# Substitutions in a minibinder against a Bacteroidota nucleotidyl transferase domain

The surface covered by the binder spanned helices, strands and loops of a polymerase nucleotidyl transferase domain-containing protein from unclassified Bacteroidota, and mixed exposed aromatic side chains with charged ones.

Target sequence: MISQSQINDVISKIVTYYKPEKILLFGSYANGTATEDSDLDLLVVKNSDLPRYKRALELRRYLRPFKFLFPIDLLVFTNEELVNQSTSSFSFANDVLSTCKIVYEKK

Starting binder, 63 residues: SPEERFIAKIRRTFERLWREAAKDRLTKELVDAKNRIRAAFRNGASLEEVLKVFYAFEDVAAQ

Structure prediction before any mutation:
Amino acid sequence: MISQSQINDVISKIVTYYKPEKILLFGSYANGTATEDSDLDLLVVKNSDLPRYKRALELRRYLRPFKFLFPIDLLVFTNEELVNQSTSSFSFANDVLSTCKIVYEKK
Amino acid sequence: SPEERFIAKIRRTFERLWREAAKDRLTKELVDAKNRIRAAFRNGASLEEVLKVFYAFEDVAAQ
Repeated sequence: MISQSQINDVISKIVTYYKPEKILLFGSYANGTATEDSDLDLLVVKNSDLPRYKRALELRRYLRPFKFLFPIDLLVFTNEELVNQSTSSFSFANDVLSTCKIVYEKK
Repeated sequence: SPEERFIAKIRRTFERLWREAAKDRLTKELVDAKNRIRAAFRNGASLEEVLKVFYAFEDVAAQ
């Protein structure tokens, strides 16, 4: 299983080098059901001019030098996108927001 | 693979949300968008392509 110390290290590296506005933990590590095979699930909030589907690849490049040896699922949204989707019944981001834990918020 | 596991999580979330949507009025645009994401799942698309198609579906659904 991925330890809290490992999770904190990932969060710290994202904060330091990617400089997001917010990071949300979701999935099994957020709801306490993680197992040995569970991936770490993070939704990162940051303004970006990239299409949504390309942003996780950009973030992964920032993290590559640290060579984390466990799988990390990454999503990146802008704050505006999260607000716009908060009223949609079809939003994956909104589904995440209903069950997540805020693990970093700027200021 | 980790990518395949993440795609499976996305698929389960999509199918749950779609089941709820079937109780409401459906447009041709929304049905077409749903068909595109289901095709991506069926064809073994990459995580990037799955996200691209899923986000397009979300944008249609938010209208």

The binder's first helix ran from the target's Pro71 and an acidic patch (Asp39, Asp41, Asp73), past Leu75, to Phe90, Phe92 and Asp95. Its third helix met the target's Arg52, Tyr53, Lys54 and Phe77 and also reached Phe90 and Phe92.

All structures and effects on binding were computed, and none was measured. Each round made one substitution in the template, the best design up to that point, and was judged against it.

## Glutamate 3 to aspartate

Glu3, in the binder's first helix, had no stable contact with the target. Shortening it to aspartate was predicted to boost binding. Asp3 formed a salt bridge with the target's Arg60, and binder Phe6 gained contact with target Leu74. The shorter side chain probably held its charge in a better position for the arginine. This design became the template.

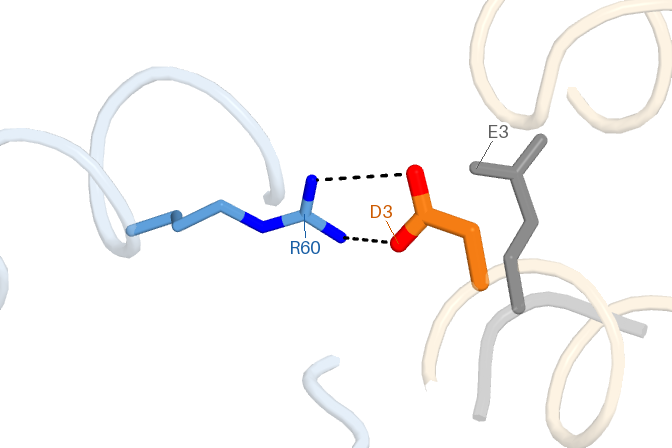
Glutamate 3 to aspartate beside Arg60, with the old side chain in gray, the new one in orange and the target's residues in blue. Here and below, any dashes link polar atoms that lie close in one sampled model; a bond that most other predictions lack is treated as absent in the text.

## Leucine 17 to histidine

The binder's Leu17, in the first helix, rested against target Phe90. With histidine there, predicted affinity was essentially unchanged, and the template stood. His17 touched the target's Phe90, Ser91 and Phe92 and hydrogen-bonded to Asp95 and the Phe90 backbone, while binder Leu51 reached target Leu75. Losses may have offset these gains: binder Glu58 gave up its salt bridge to target Arg52, and binder Phe6 and Ala61 left target Leu74 and Phe90, respectively.

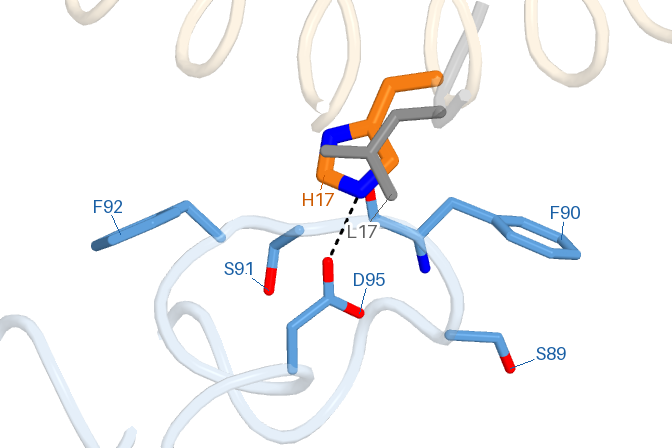
Leucine 17 to histidine, with target Ser89, Phe90, Ser91, Phe92 and Asp95.

## Phenylalanine 54 to leucine

In the third helix, binder Phe54 lay against target Phe92. Predicted affinity increased when it became leucine, and the substitution was carried forward. Leu54 kept that contact. Binder Thr13 now touched target Asp95, and the backbone of binder Tyr55 hydrogen-bonded to target Arg52, although binder Phe6 lost target Leu74. A smaller hydrophobic side chain may have let the helices settle more comfortably around Phe92.

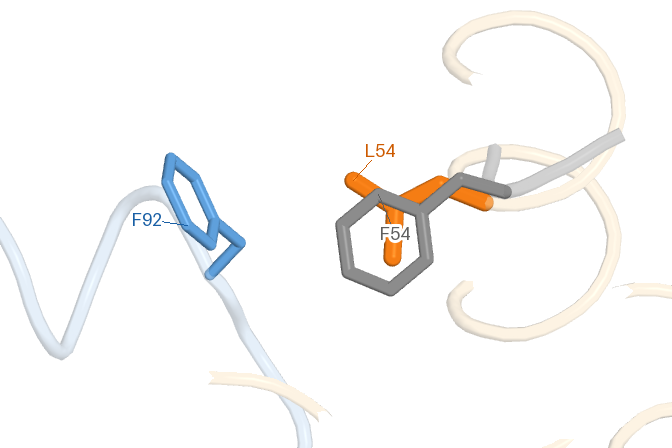
Phenylalanine 54 to leucine, with target Phe92.

## Tyrosine 55 to tryptophan

Besides that backbone hydrogen bond, binder Tyr55 made contact with the target's Arg52, Tyr53 and Phe77. The predicted effect of tryptophan was negative. The binder adopted another pose, with Trp55 against target Arg64 and hydrogen-bonded to it through the backbone. The larger ring probably did not fit the space tyrosine had occupied.

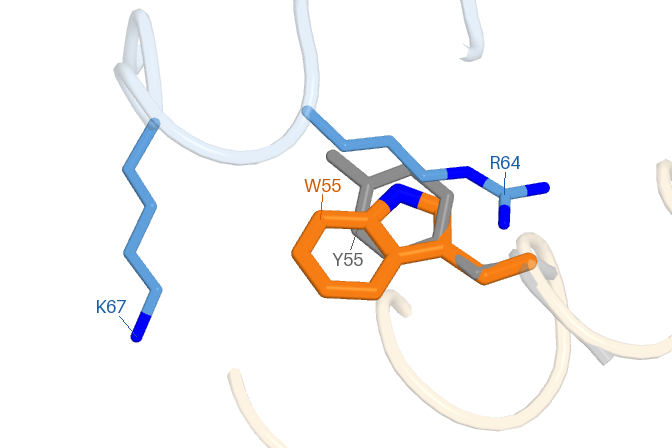
Tyrosine 55 to tryptophan, with target Arg64 and Lys67 and the old binder superimposed on the new pose.

## Phenylalanine 6 to proline

Binder Phe6, in the first helix, covered the target's strand residues Asp73 and Leu75. Proline was predicted to diminish binding sharply, and the binder could not be placed reliably. Losing the broad nonpolar ring was a likely cause, perhaps compounded by proline's tendency to disrupt helices.

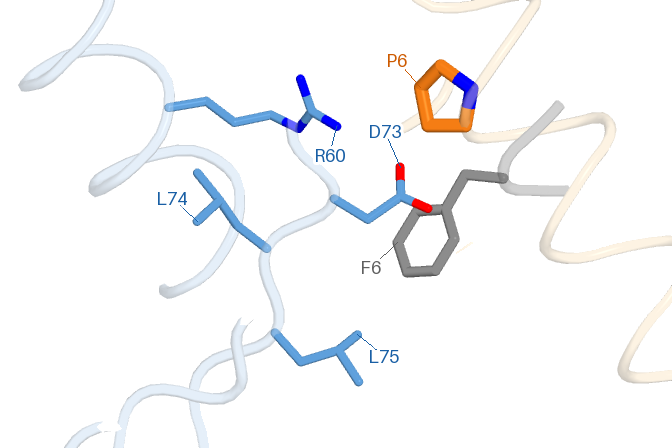
Phenylalanine 6 to proline, with target Arg60, Asp73, Leu74 and Leu75.

## Glutamate 48 to arginine

The binder's Glu48, in the third helix, formed a salt bridge with target Lys54 and touched target Tyr53 and Leu57. Predicted affinity was lower with arginine. The pose changed, and Arg48 found no lasting partner. Reversing the charge presumably turned attraction to the lysine into repulsion.

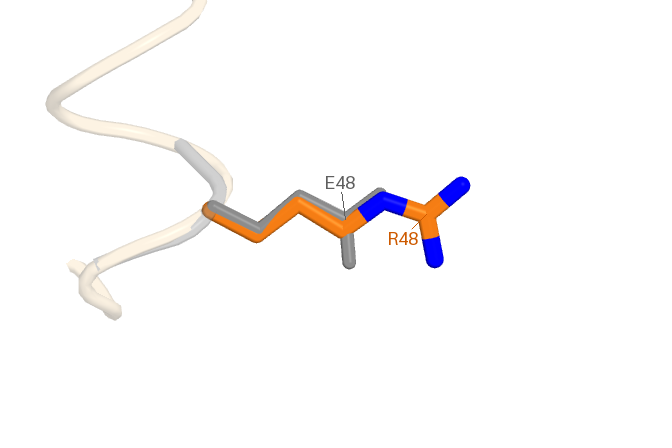
Glutamate 48 to arginine, with the old binder superimposed on the new pose and no target residue near enough to draw.

## Aspartate 59 to glutamate

Binder Asp59, farther along the third helix, was paired with target Arg52 in a salt bridge. Lengthening it to glutamate decreased predicted affinity. Glu59 held no consistent contact, and the backbone hydrogen bond from binder Tyr55 to Arg52 also disappeared. Because the charge was unchanged, the pairing appeared to depend on side-chain length.

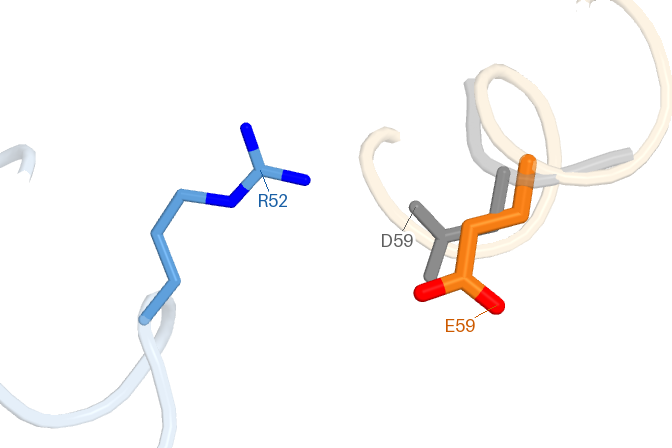
Aspartate 59 to glutamate, with target Arg52.

## Lysine 52 to valine

The binder's Lys52, also in the third helix, lay along target Tyr53. With valine, predicted affinity was far lower. Val52 still touched Tyr53, and binder Lys9 gained a salt bridge to target Asp39, but binder Ile10, Thr13 and Leu17 lost their respective contacts with target Phe92, Asp95 and Phe90. Short, branched and poorly suited to helices, valine may have shifted how the whole binder sat.

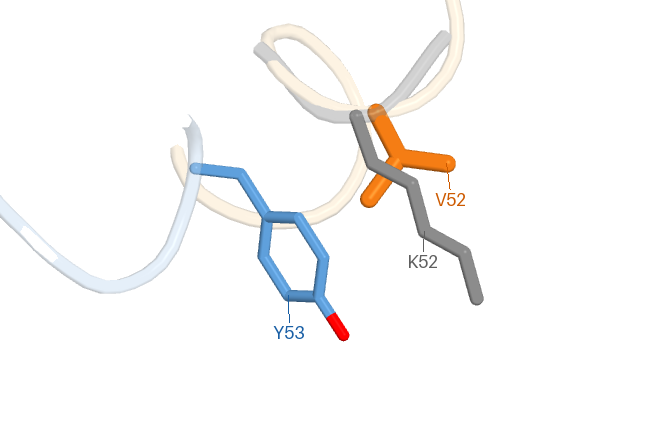
Lysine 52 to valine, with target Tyr53.

## Isoleucine 10 to glutamine

In the template, Ile10 of the first helix pressed against target Phe92. Glutamine had a strongly negative predicted effect. No dependable binding pose emerged, plausibly because a polar amide was a poor substitute for hydrocarbon beside the aromatic ring.

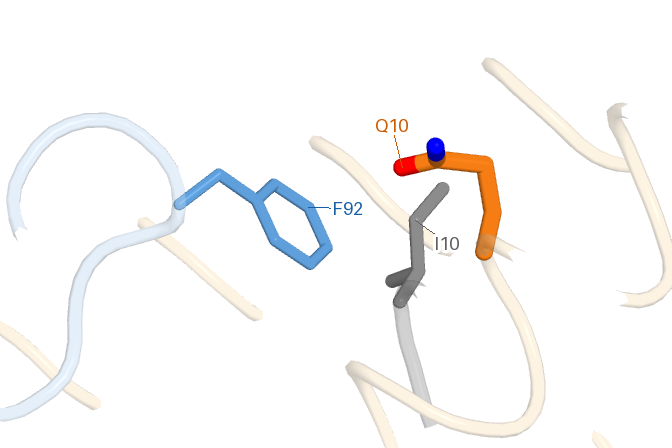
Isoleucine 10 to glutamine, with target Phe92.

## Phenylalanine 57 to leucine

Binder Phe57, in the third helix, contacted target Phe90. Replacing it with leucine was predicted to diminish binding greatly. Yet the new leucine still touched Phe90, and binder Glu58 gained contact with target Phe92. The contacts did not explain the drop, although this position may have needed an aromatic ring's larger face.

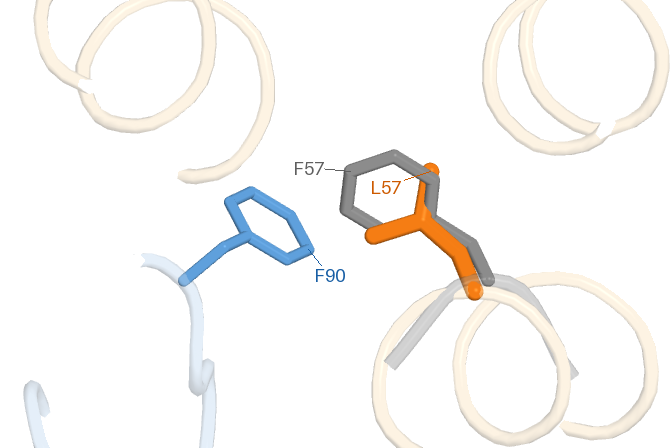
Phenylalanine 57 to leucine, with target Phe90.

## Phenylalanine 6 to lysine

Binder Phe6, lying over target Asp73 and Leu75, was next changed to lysine. Predicted affinity decreased steeply, and the pose was again uncertain. Lysine suits helices and might have paired with Asp73, so this result and the proline one together pointed to a need for nonpolar bulk.

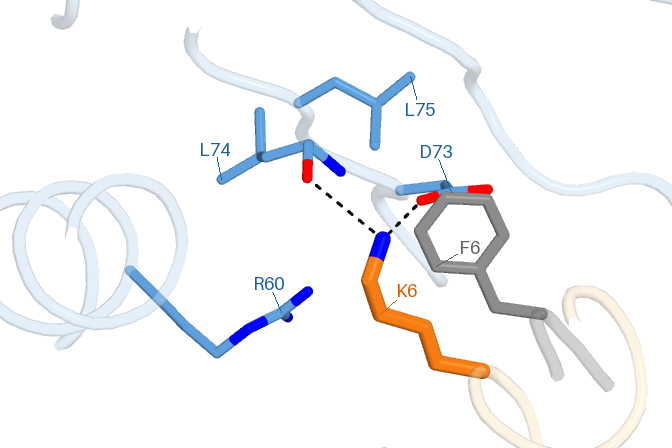
Phenylalanine 6 to lysine, with target Arg60, Asp73, Leu74 and Leu75.

## Aspartate 3 to glutamate

This round exchanged binder Asp3, the salt-bridge partner of target Arg60, for the original glutamate. The predicted effect was negative. Glu3 again lacked a stable contact, supporting the inference that the shorter acid suited this spot.

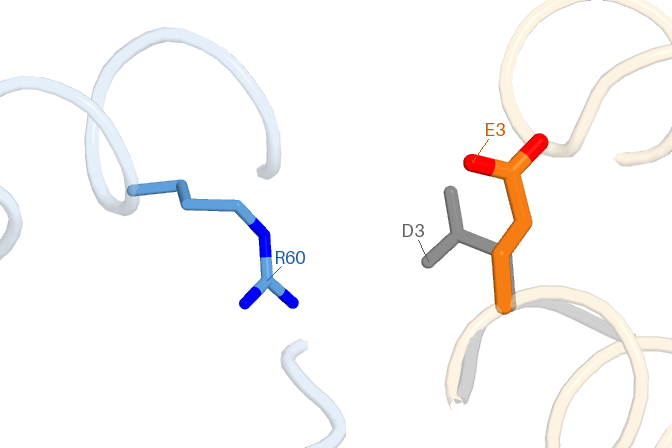
Aspartate 3 to glutamate, with target Arg60.

## Alanine 21 to leucine

Ala21, in the binder's first helix, bordered target Phe90. Leucine left predicted affinity about level and was not adopted. Leu21 kept the contact; binder Phe14 and Glu58 also reached Phe90, while binder Trp18 and Leu30 withdrew from it. Binder Arg25 gained a hydrogen bond to target Ser89, and Glu58 left target Ser91. The added bulk seemed to rearrange the packing without improving it.

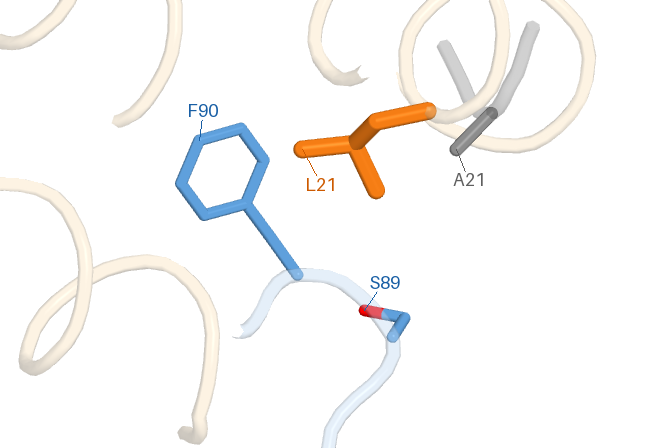
Alanine 21 to leucine, with target Ser89 and Phe90.

## Leucine 30 to tyrosine

Leu30 reached target Phe90 from the binder's second helix. Predicted affinity was much lower with tyrosine. Tyr30 only grazed Phe90, binder Leu17 and Trp18 lost hold of it, and the backbone bond from binder Tyr55 to target Arg52 vanished. Binder Phe6, Phe14 and Arg25 newly touched target Leu74, Phe92 and Phe90, respectively, but the large ring had probably distorted the pocket around Phe90.

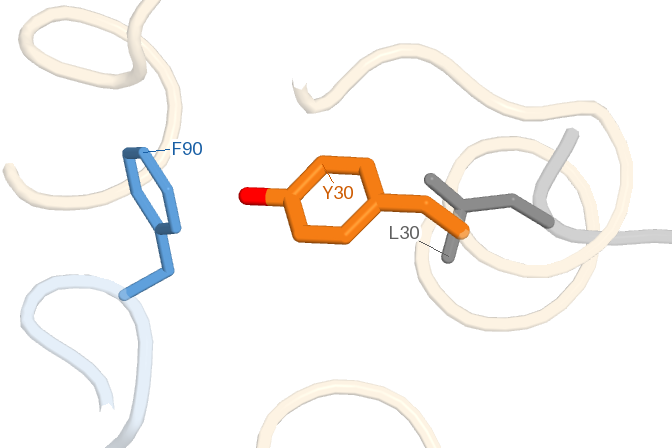
Leucine 30 to tyrosine, with target Phe90.

## Glutamate 58 to leucine

Binder Glu58, in the third helix, touched target Ser91 and hydrogen-bonded to the backbone of target Phe92. Leucine caused a large decrease in predicted affinity and left the binder without a credible pose. Unable to accept a hydrogen bond, its side chain probably left that backbone unsatisfied.

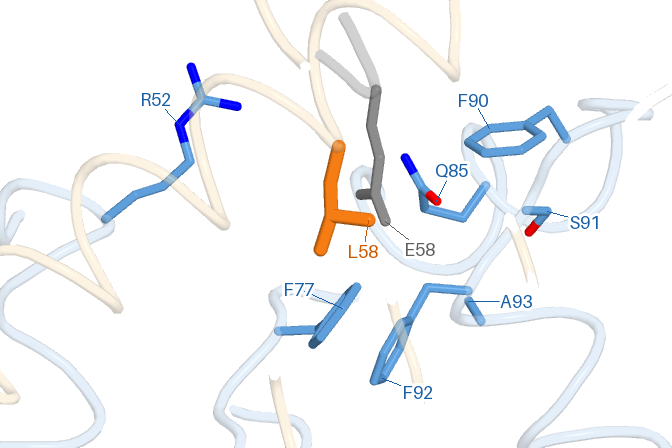
Glutamate 58 to leucine, with target Arg52, Phe77, Gln85 and Phe90 through Ala93.

## Isoleucine 37 to leucine

Ile37, in the binder's second helix, made no persistent contact with the target. Leucine was predicted to boost binding and was retained. Leu37 likewise stayed clear of the target, and the backbone hydrogen bond from binder Tyr55 to target Arg52 was lost. The contacts offered no explanation for the gain; better helix formation or internal packing was one possibility.

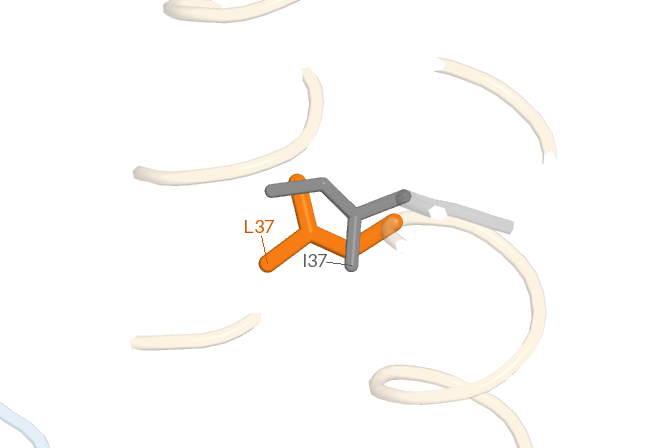
Isoleucine 37 to leucine, with no target residue near enough to draw.

## The resulting design and the target's preferences

The best design combined glutamate 3 to aspartate, phenylalanine 54 to leucine and isoleucine 37 to leucine. Its interface was modelled with confidence, and its predicted affinity was far higher than that of the starting binder.

Final sequence: SPDERFIAKIRRTFERLWREAAKDRLTKELVDAKNRLRAAFRNGASLEEVLKVLYAFEDVAAQ

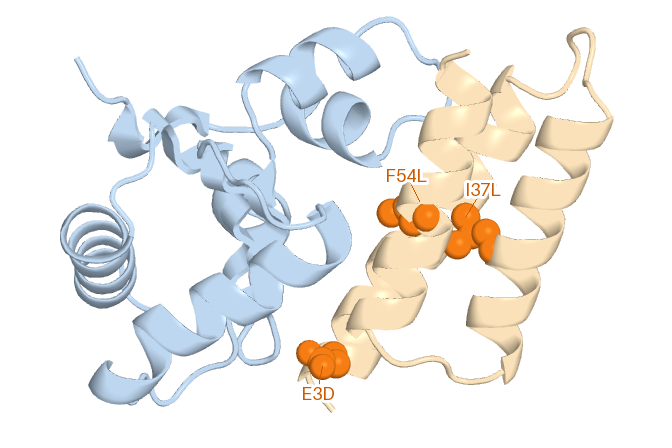
The whole final complex, with the target in pale blue, the binder in pale orange and the side chains that differ from the start as orange spheres.

The predictions favored a fitted hydrophobic enclosure for the target's Phe90 and Phe92. On the binder, this meant phenylalanine at 57 and leucine at 30 against Phe90, and isoleucine at 10 and leucine at 54 against Phe92, with some latitude at 17 and 21. They also favored binder Phe6 over target Leu75, binder Tyr55 and Lys52 against target Tyr53, and leucine at binder position 37, away from the interface.

Acidic binder residues supplied the favored polar anchors: short aspartates at 3 and 59 for target Arg60 and Arg52, glutamate at 48 for target Lys54, and glutamate at 58 for the target's Phe92 backbone. Binder Arg5, Lys9 and Arg16 paired with target aspartates but were never varied.

The predictions argued against lengthening the binder's anchoring aspartates, reversing the charge at 48, removing the hydrogen-bond acceptor at 58, placing larger rings at 30 or 55, shortening the side chain at 52 to valine, or giving up nonpolar bulk at 6, 10 or 57.